Engineer: The target is a MaoC-like domain-containing protein from Actinomycetes.

Target sequence: MATNRVTAAEVRPGASWSRLLVQHLTRGQIVQYAGASGDFNPLHTDEPYAVGVAGYPSVFAHGMLTMALAGSALTDLFGADSLARFGGRFRAQVWPDDTLTAGLRVEECSEDGSSAVIALRVVNQLEIVVFEGSADVRVGRRSAV

Starting minibinder: GKVKLVFTAEVDEDGDLRLEIEVLPADAPEDDPDAVYIVVDEDADVFDVLLRDADAINALGVDIDGPRAAR

Predicted structure:
């Protein structure tokens, strides 16, 4: 199966992509990430604690689950070997049943499109920003002759 | 070939958690005692690595569960 990686010709100021990261996030997915990450904080894993002790509406996802989903969207578009830097801030909790969408936009790029700064935002179904950041990517392995 | 992933985290002035991942050459020096370093294949999906290696996240010593409640 051929990859649909973004090419340097497609990288120009204002170019953008949107990717559905997850639809109706399940508690099972949150528990799976708890196991993978080793982060068993009861806010993510123990509904009676999250609701009855901590006072939240429910358990909620780890922030890093959201960042990992956003990172996968970056690497799906640009390739796993494209990433030079990826960072950002966690702005809001992510709840069970949330649907998350990443918006990615070229903020800066080299003249030949071989490198770029990609602005990234993850929003939920209510258009609330849950994660906001950027990545530095190398686009396409083009040789200058 | 191999690359070195460098993970750093900080809480900014607003109380928000910021996480950074840099990709450096495999032989890059490990100068920052507060960073976590992992050597991986250059074509590895970094987020699959994070899912498999929970120790890297835990070694950062920060709570990665999102923004704090308003104060």
């Amino acid at each position: 199966m051929a990859t649909n990686r973004v090419t340097a010709a497609e990288v120009r100021p204002g170019a953008s992509w949107s990717r559905l990261l997850v639809q109706h996030l399940t508690r099972g997915q949150i528990v799976q990430y708890a196991g993978a990450s080793g982060d068993f904080n009861p806010l993510h894993t123990d509904e009676p604690y999250a609701v009855g002790v901590a006072g939240y509406p429910s358990v909620f996802a780890h922030g890093m689950l959201t960042m990992a989903l956003a990172g996968s969207a970056l690497t799906d578009l640009f390739g796993a070997d494209s990433l030079a830097r990826f960072g950002g801030r966690f702005r809001a909790q992510v709840w069970p049943d949330d649907t998350l969408t990443a918006g990615l936009r070229v903020e800066e790029c080299s003249e030949d499109g071989s490198s770029a700064v990609i602005a990234l935002r993850v929003v939920n179904q209510l258009e609330i920003v849950v994660f906001e950041g950027s990545a530095d990517v190398r686009v396409g392995r083009r040789s200058a002759v | 070939g191999k690359v070195k992933l460098v993970f750093t985290a900080e809480v900014d002035e607003d109380g928000d958690l910021r996480l950074e991942i840099e990709v450096l050459p495999a032989d890059a020096p490990e100068d920052d005692p507060d960073a976590v370093y992992i050597v991986v294949d250059e074509d590895a999906d970094v987020f699959d690595v994070l899912l498999r290696d929970a120790d890297a996240i835990n070694a950062l010593g920060v709570d990665i569960d999102g923004p704090r409640a308003a104060r």

All structures here are computer models, and the effects on binding are predicted from them, not measured.

The first trial is D45E/I64L. True or false: this variant and the starting baseline are predicted to bind about equally?

Analyst: True, so the baseline stays. Both substitutions are in binder loops. Glu45 gains a hydrogen bond to target Thr75 but sits near the like charge of target Asp76. Leu64 only grazes target Met64, where isoleucine rests against both Met64 and Phe90. Gains and losses may cancel.

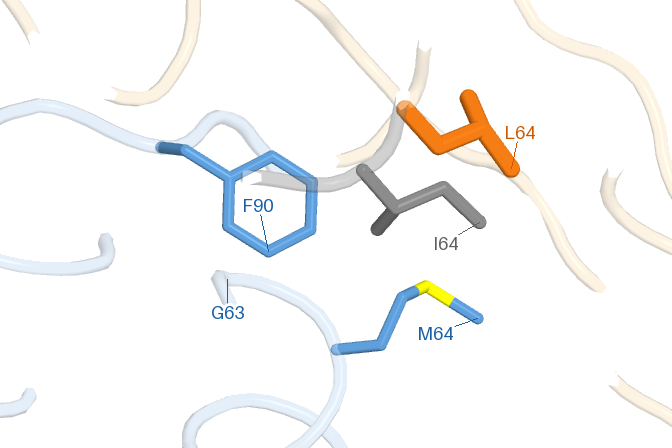
I64L near target Gly63, Met64 and Phe90, with the old side chain gray, the new one orange and target residues blue. Throughout, dashed lines are the polar contacts of just the one model drawn; the discussion ignores those that don't recur across predictions.

Engineer: Does F47P retain less affinity than the baseline?

Analyst: No, it is predicted to hold more, and it is kept. In the binder's first helix, Phe47 meets target Ala68, Gly71 and Phe86, whereas proline lies against Gly71, Ser72 and Thr75. Binder Asp45 gains a hydrogen bond to target Thr75, and binder Val46 reaches target Leu83. The compact ring may seat this stretch better against the target's helix.

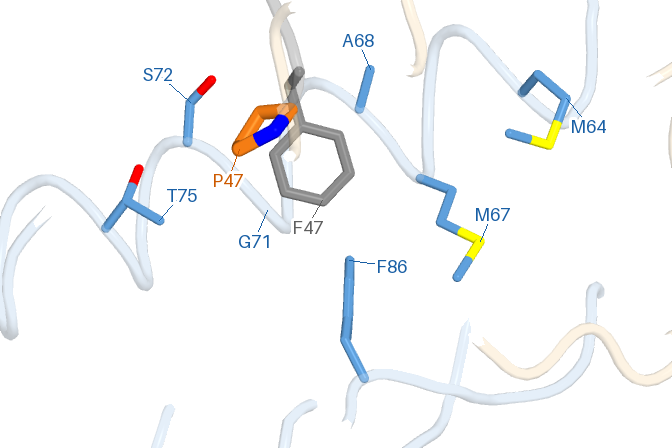
F47P with target Ala68, Gly71, Ser72, Thr75 and Phe86.

Engineer: How would you describe the impact of D65L?

Analyst: Negligible, by prediction, so it is set aside. The binder's loop residue Asp65 hydrogen-bonds to target His44 but lies near target Asp39. Leucine finds no lasting partner, so relief from repulsion may offset the lost bond.

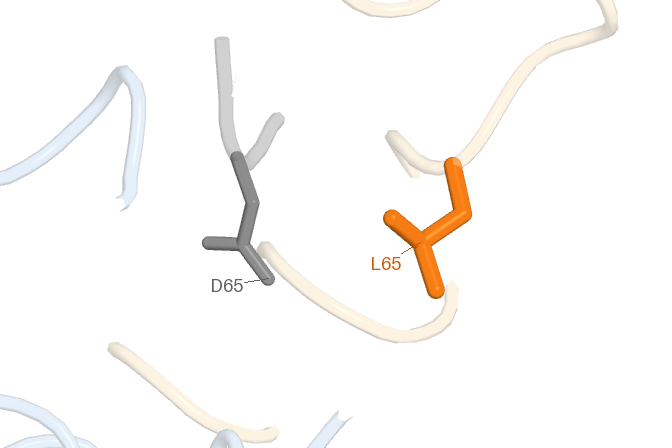
D65L, with the old binder laid onto the new pose and no target residue close enough to draw.

Engineer: True or false: E22R and the baseline should bind about equally?

Analyst: False; the variant is predicted to bind better and becomes the baseline. On the binder's second strand, Glu22 only brushes target Ala84 and Arg85. Arginine lies against Arg85, as binder Glu20 now does, while binder Leu17 loses its backbone hydrogen bond to target Phe90. The added packing may outweigh that loss and the adjacent positive charges.

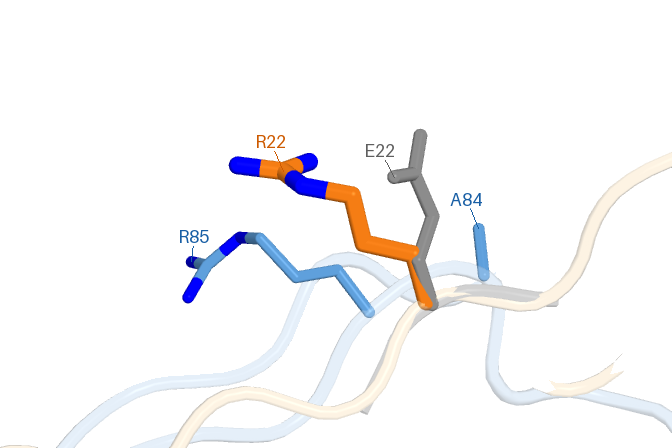
E22R beside target Ala84 and Arg85.

Engineer: Does R52V/D65L retain less affinity?

Analyst: Yes, less is predicted, and the pair is dropped. Binder position 52, in the first helix, hardly reaches the target either way. Binder Asp65 now engages target His62 and the Gly63 backbone as well as His44, and leucine gives up all of them. The pose shifts, and binder Ile64 loses its hydrophobic contacts. Neither substitution can be blamed alone.

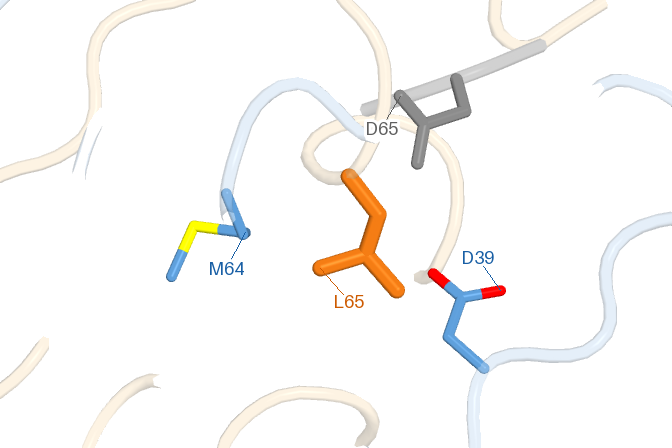
D65L near target Asp39 and Met64, with the old binder laid onto the new pose.

Engineer: What is the impact of A44M/A54L?

Analyst: Negative, the models suggest, so neither stays. Binder loop position 44 remains peripheral. In the binder's second helix, Leu54 reaches target Asp39 but loses alanine's backbone hydrogen bond with target Ser37. A larger nonpolar group may suit this polar spot poorly, though it is not tested alone.

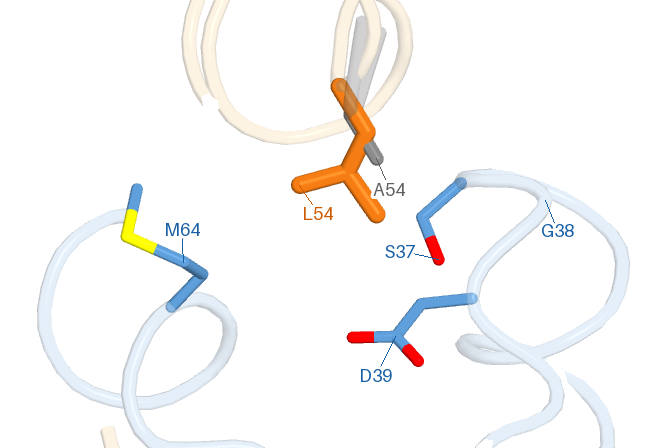
A54L with target Ser37, Gly38, Asp39 and Met64.

Engineer: True or false: V46E matches the baseline in predicted binding?

Analyst: False; it comes out worse and is discarded. Valine in the binder's first helix touches target Leu83, while glutamate has no stable partner. Binder Pro47 and Leu50 also lose contacts, despite gains nearby. A charge is probably a poor match for that nonpolar surface.

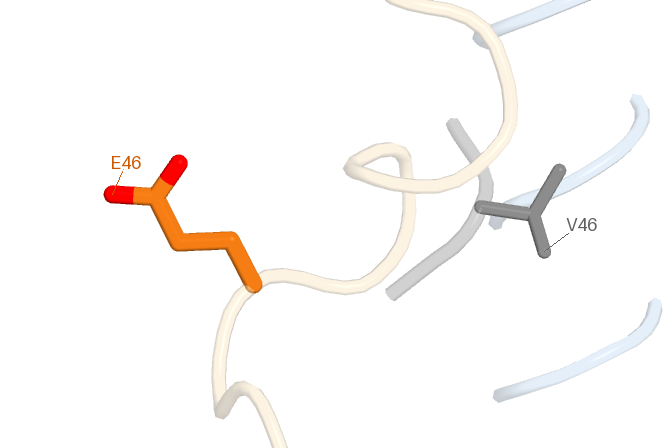
V46E, with the old binder laid onto the new pose and no target residue within drawing range.

Engineer: Does L19N/D45G retain less affinity?

Analyst: Yes, far less by prediction, so the baseline stands. Leu19, on the binder's second strand, nestles among target Met64, Met67 and Phe90. Asparagine loses Met64 and brings a polar amide into this greasy patch. Glycine removes binder Asp45's hydrogen bond to target Thr75, and the pose shifts. Either could contribute.

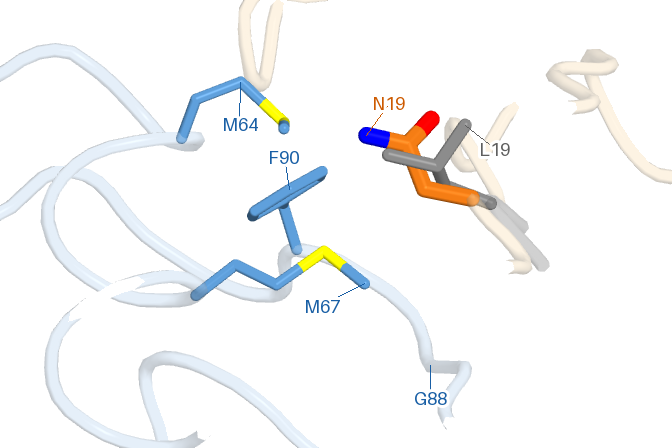
L19N among target Met64, Met67, Gly88 and Phe90.

Engineer: How does L17W affect binding?

Analyst: Negligibly, in the prediction, and it is not kept. Tryptophan restores the second strand's backbone hydrogen bond to target Phe90, which leucine only skims in this baseline. The large ring adds no packing of its own, perhaps explaining the tie.

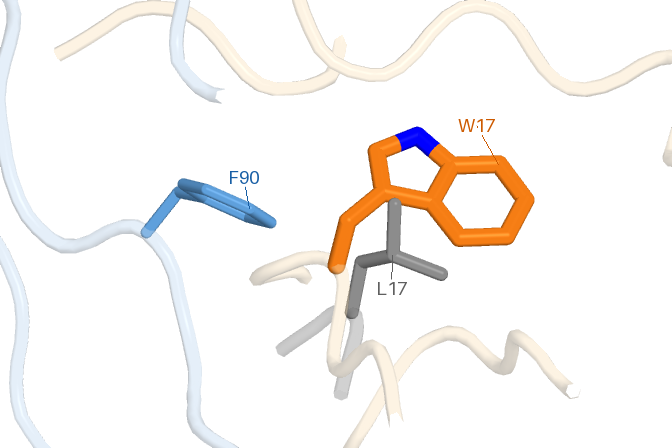
L17W beside target Phe90.

Engineer: True or false: E20Y/P67F should bind about as well as the baseline?

Analyst: False; predicted binding is far worse, and both are dropped. On the binder's strand, Tyr20 still lies against target Arg85 and Gly87 but cannot form glutamate's salt bridge with Arg85. Binder loop residue Phe67 newly reaches target Phe90. Losing the charge pair or proline's rigidity could be responsible.

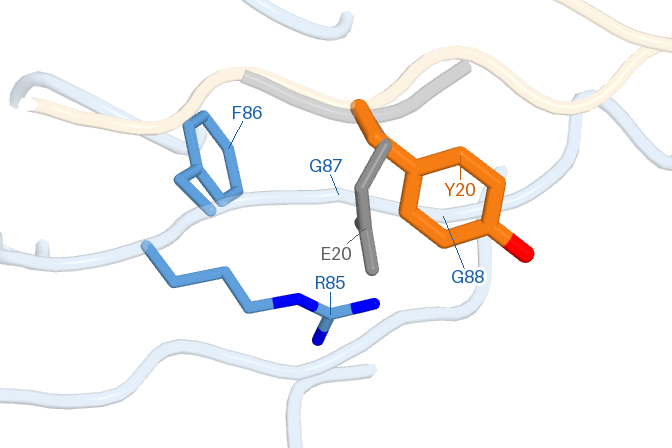
E20Y with target Arg85, Phe86, Gly87 and Gly88.

Engineer: Does L19G retain less affinity?

Analyst: Yes, less is expected, so leucine stays. Glycine preserves the backbone hydrogen bond to target Gly88 but has no side chain to cover Met64, Met67 and Phe90. This lone substitution suggests that filling the hydrophobic patch matters beyond strand pairing.

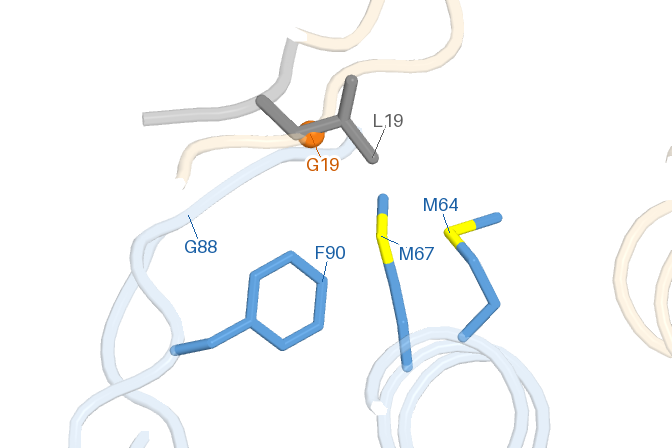
L19G with target Met64, Met67, Gly88 and Phe90.

Engineer: How would you describe the impact of L17V/L51Y?

Analyst: Positive, by prediction, and both carry forward. Binder Val17, a residue well suited to strands, makes a backbone hydrogen bond with target Phe90 and sits snugly against it. In the binder's first helix, Tyr51 keeps leucine's contacts with target Tyr33 and Ala68, extends to Ala36 and Leu65, and adds a backbone hydrogen bond to Tyr33. Their contributions cannot be separated.

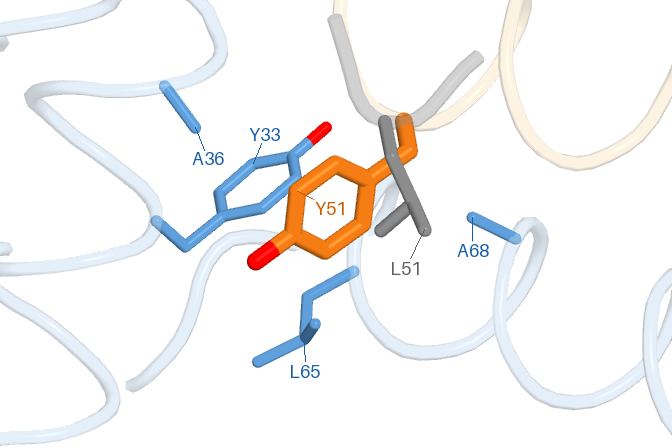
L51Y with target Tyr33, Ala36, Leu65 and Ala68.

Engineer: True or false: I64A/D65L and the baseline are expected to bind about equally?

Analyst: False; the variant is predicted to bind far worse and is rejected. The binder loop loses both isoleucine's hold on target Met64 and Phe90 and aspartate's hydrogen bonds to target His44 and Gly63, leaving these positions almost detached.

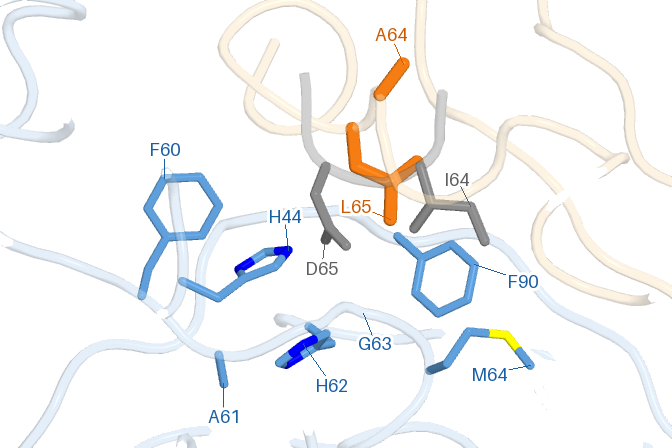
I64A/D65L with target His44, His62, Gly63, Met64 and Phe90.

Engineer: Does I21Y retain less affinity?

Analyst: Yes, its computed affinity is far lower, so it goes no further. Either residue on the binder's strand touches target Phe86 and pairs with its backbone, but binder Val46 now loses target Leu83. The bulky ring may crowd the neighboring helix.

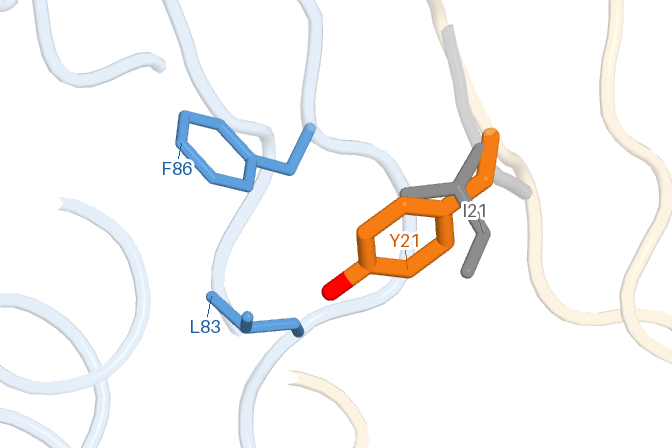
I21Y near target Leu83 and Phe86.

Engineer: What is the impact of I64A alone?

Analyst: Strongly negative in the prediction, so isoleucine stays. Alanine still contacts target Met64 and Phe90, but presumably buries less surface, and binder Tyr51 loses its hydrogen bond to target Tyr33. I64A thus produces a large drop even without D65L.

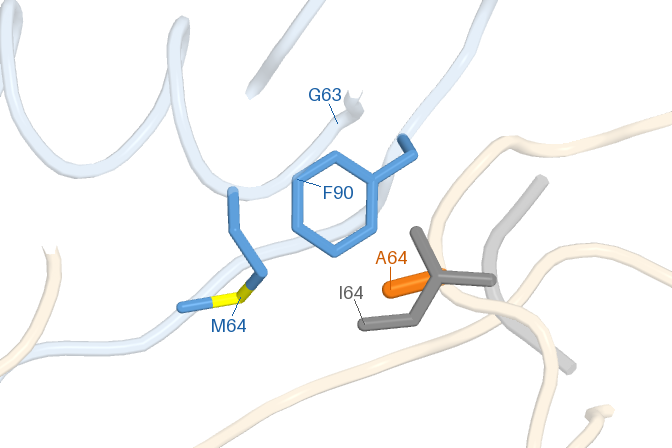
I64A with target Gly63, Met64 and Phe90.

Engineer: True or false: I21V/D45N should bind about as well as the baseline?

Analyst: False; it is predicted to bind better and becomes the baseline. Binder Val21 keeps isoleucine's contacts with target Phe86, while binder Asn45 gives up a faint touch on target Thr75. The contacts do not explain the gain or show which substitution supplies it.

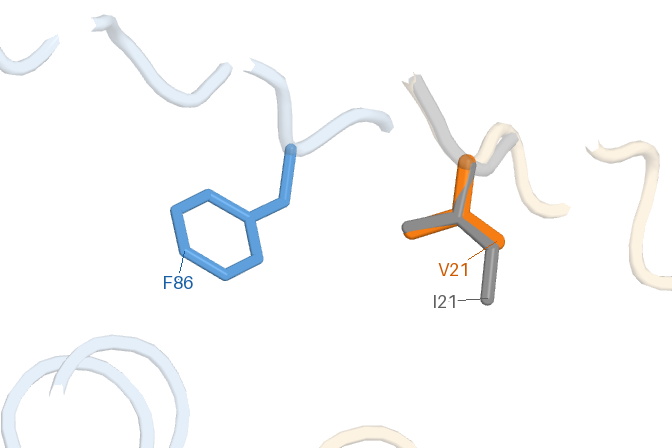
I21V beside target Phe86.

Engineer: Does D16R/G66F retain less affinity?

Analyst: Yes, the models give it less, and it is dropped. Reversing the charge at binder strand position 16 removes the salt bridge with target Arg91. In the binder loop, Phe66 meets target Leu43 but loses glycine's backbone hydrogen bond to target Tyr56, and the binder's tail sheds contacts. Both changes are plausible causes.

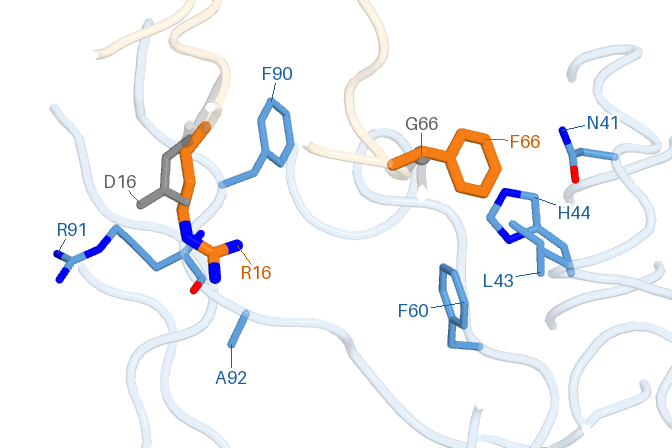
D16R/G66F with target Leu43, His44, Phe90, Arg91 and Ala92.

Engineer: How does I64A affect binding on this baseline?

Analyst: Very negatively, by prediction, so it is not adopted. Alanine keeps target Phe90 but loses Met64, and binder Tyr51, Arg68 and Ala70 lose contacts too. A methyl group again seems too small to anchor the loop.

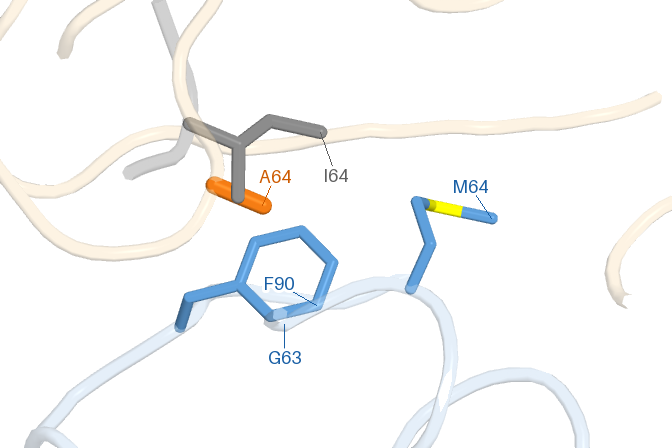
I64A near target Gly63, Met64 and Phe90.

Engineer: Which design is best overall?

Analyst: The one carrying L17V/I21V/E22R/D45N/F47P/L51Y. It is predicted to bind far better than the start, with a confidently modelled interface.

Its sequence: GKVKLVFTAEVDEDGDVRLEVRVLPADAPEDDPDAVYIVVDEDANVPDVLYRDADAINALGVDIDGPRAAR

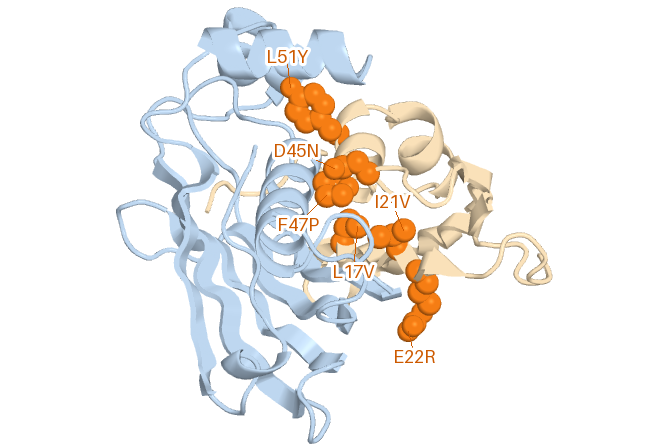
The final complex, with the target pale blue, the binder pale orange and side chains that differ from the start as orange spheres.

Engineer: What does this target want from a binder?

Analyst: The predictions favor a strand that pairs with the target backbone from Ala84 to Phe90, and substantial hydrophobic side chains, binder Leu19 and Ile64, over target Met64 and Phe90. Along that binder strand they favor Arg22 and, on evidence from paired substitutions, valines at 17 and 21 and acids at 16 and 20 facing target Arg91 and Arg85.

In the binder's helices, they favor nonpolar Val46 and compact Pro47, with Tyr51 and small Ala54 supported only through pairs. Binder Asp65 supplies hydrogen bonds, though replacing it alone makes little predicted difference on an early baseline. The changes to avoid in the binder are stripping down 19 or 64, putting an acid at 46 and placing a bulky ring at 21.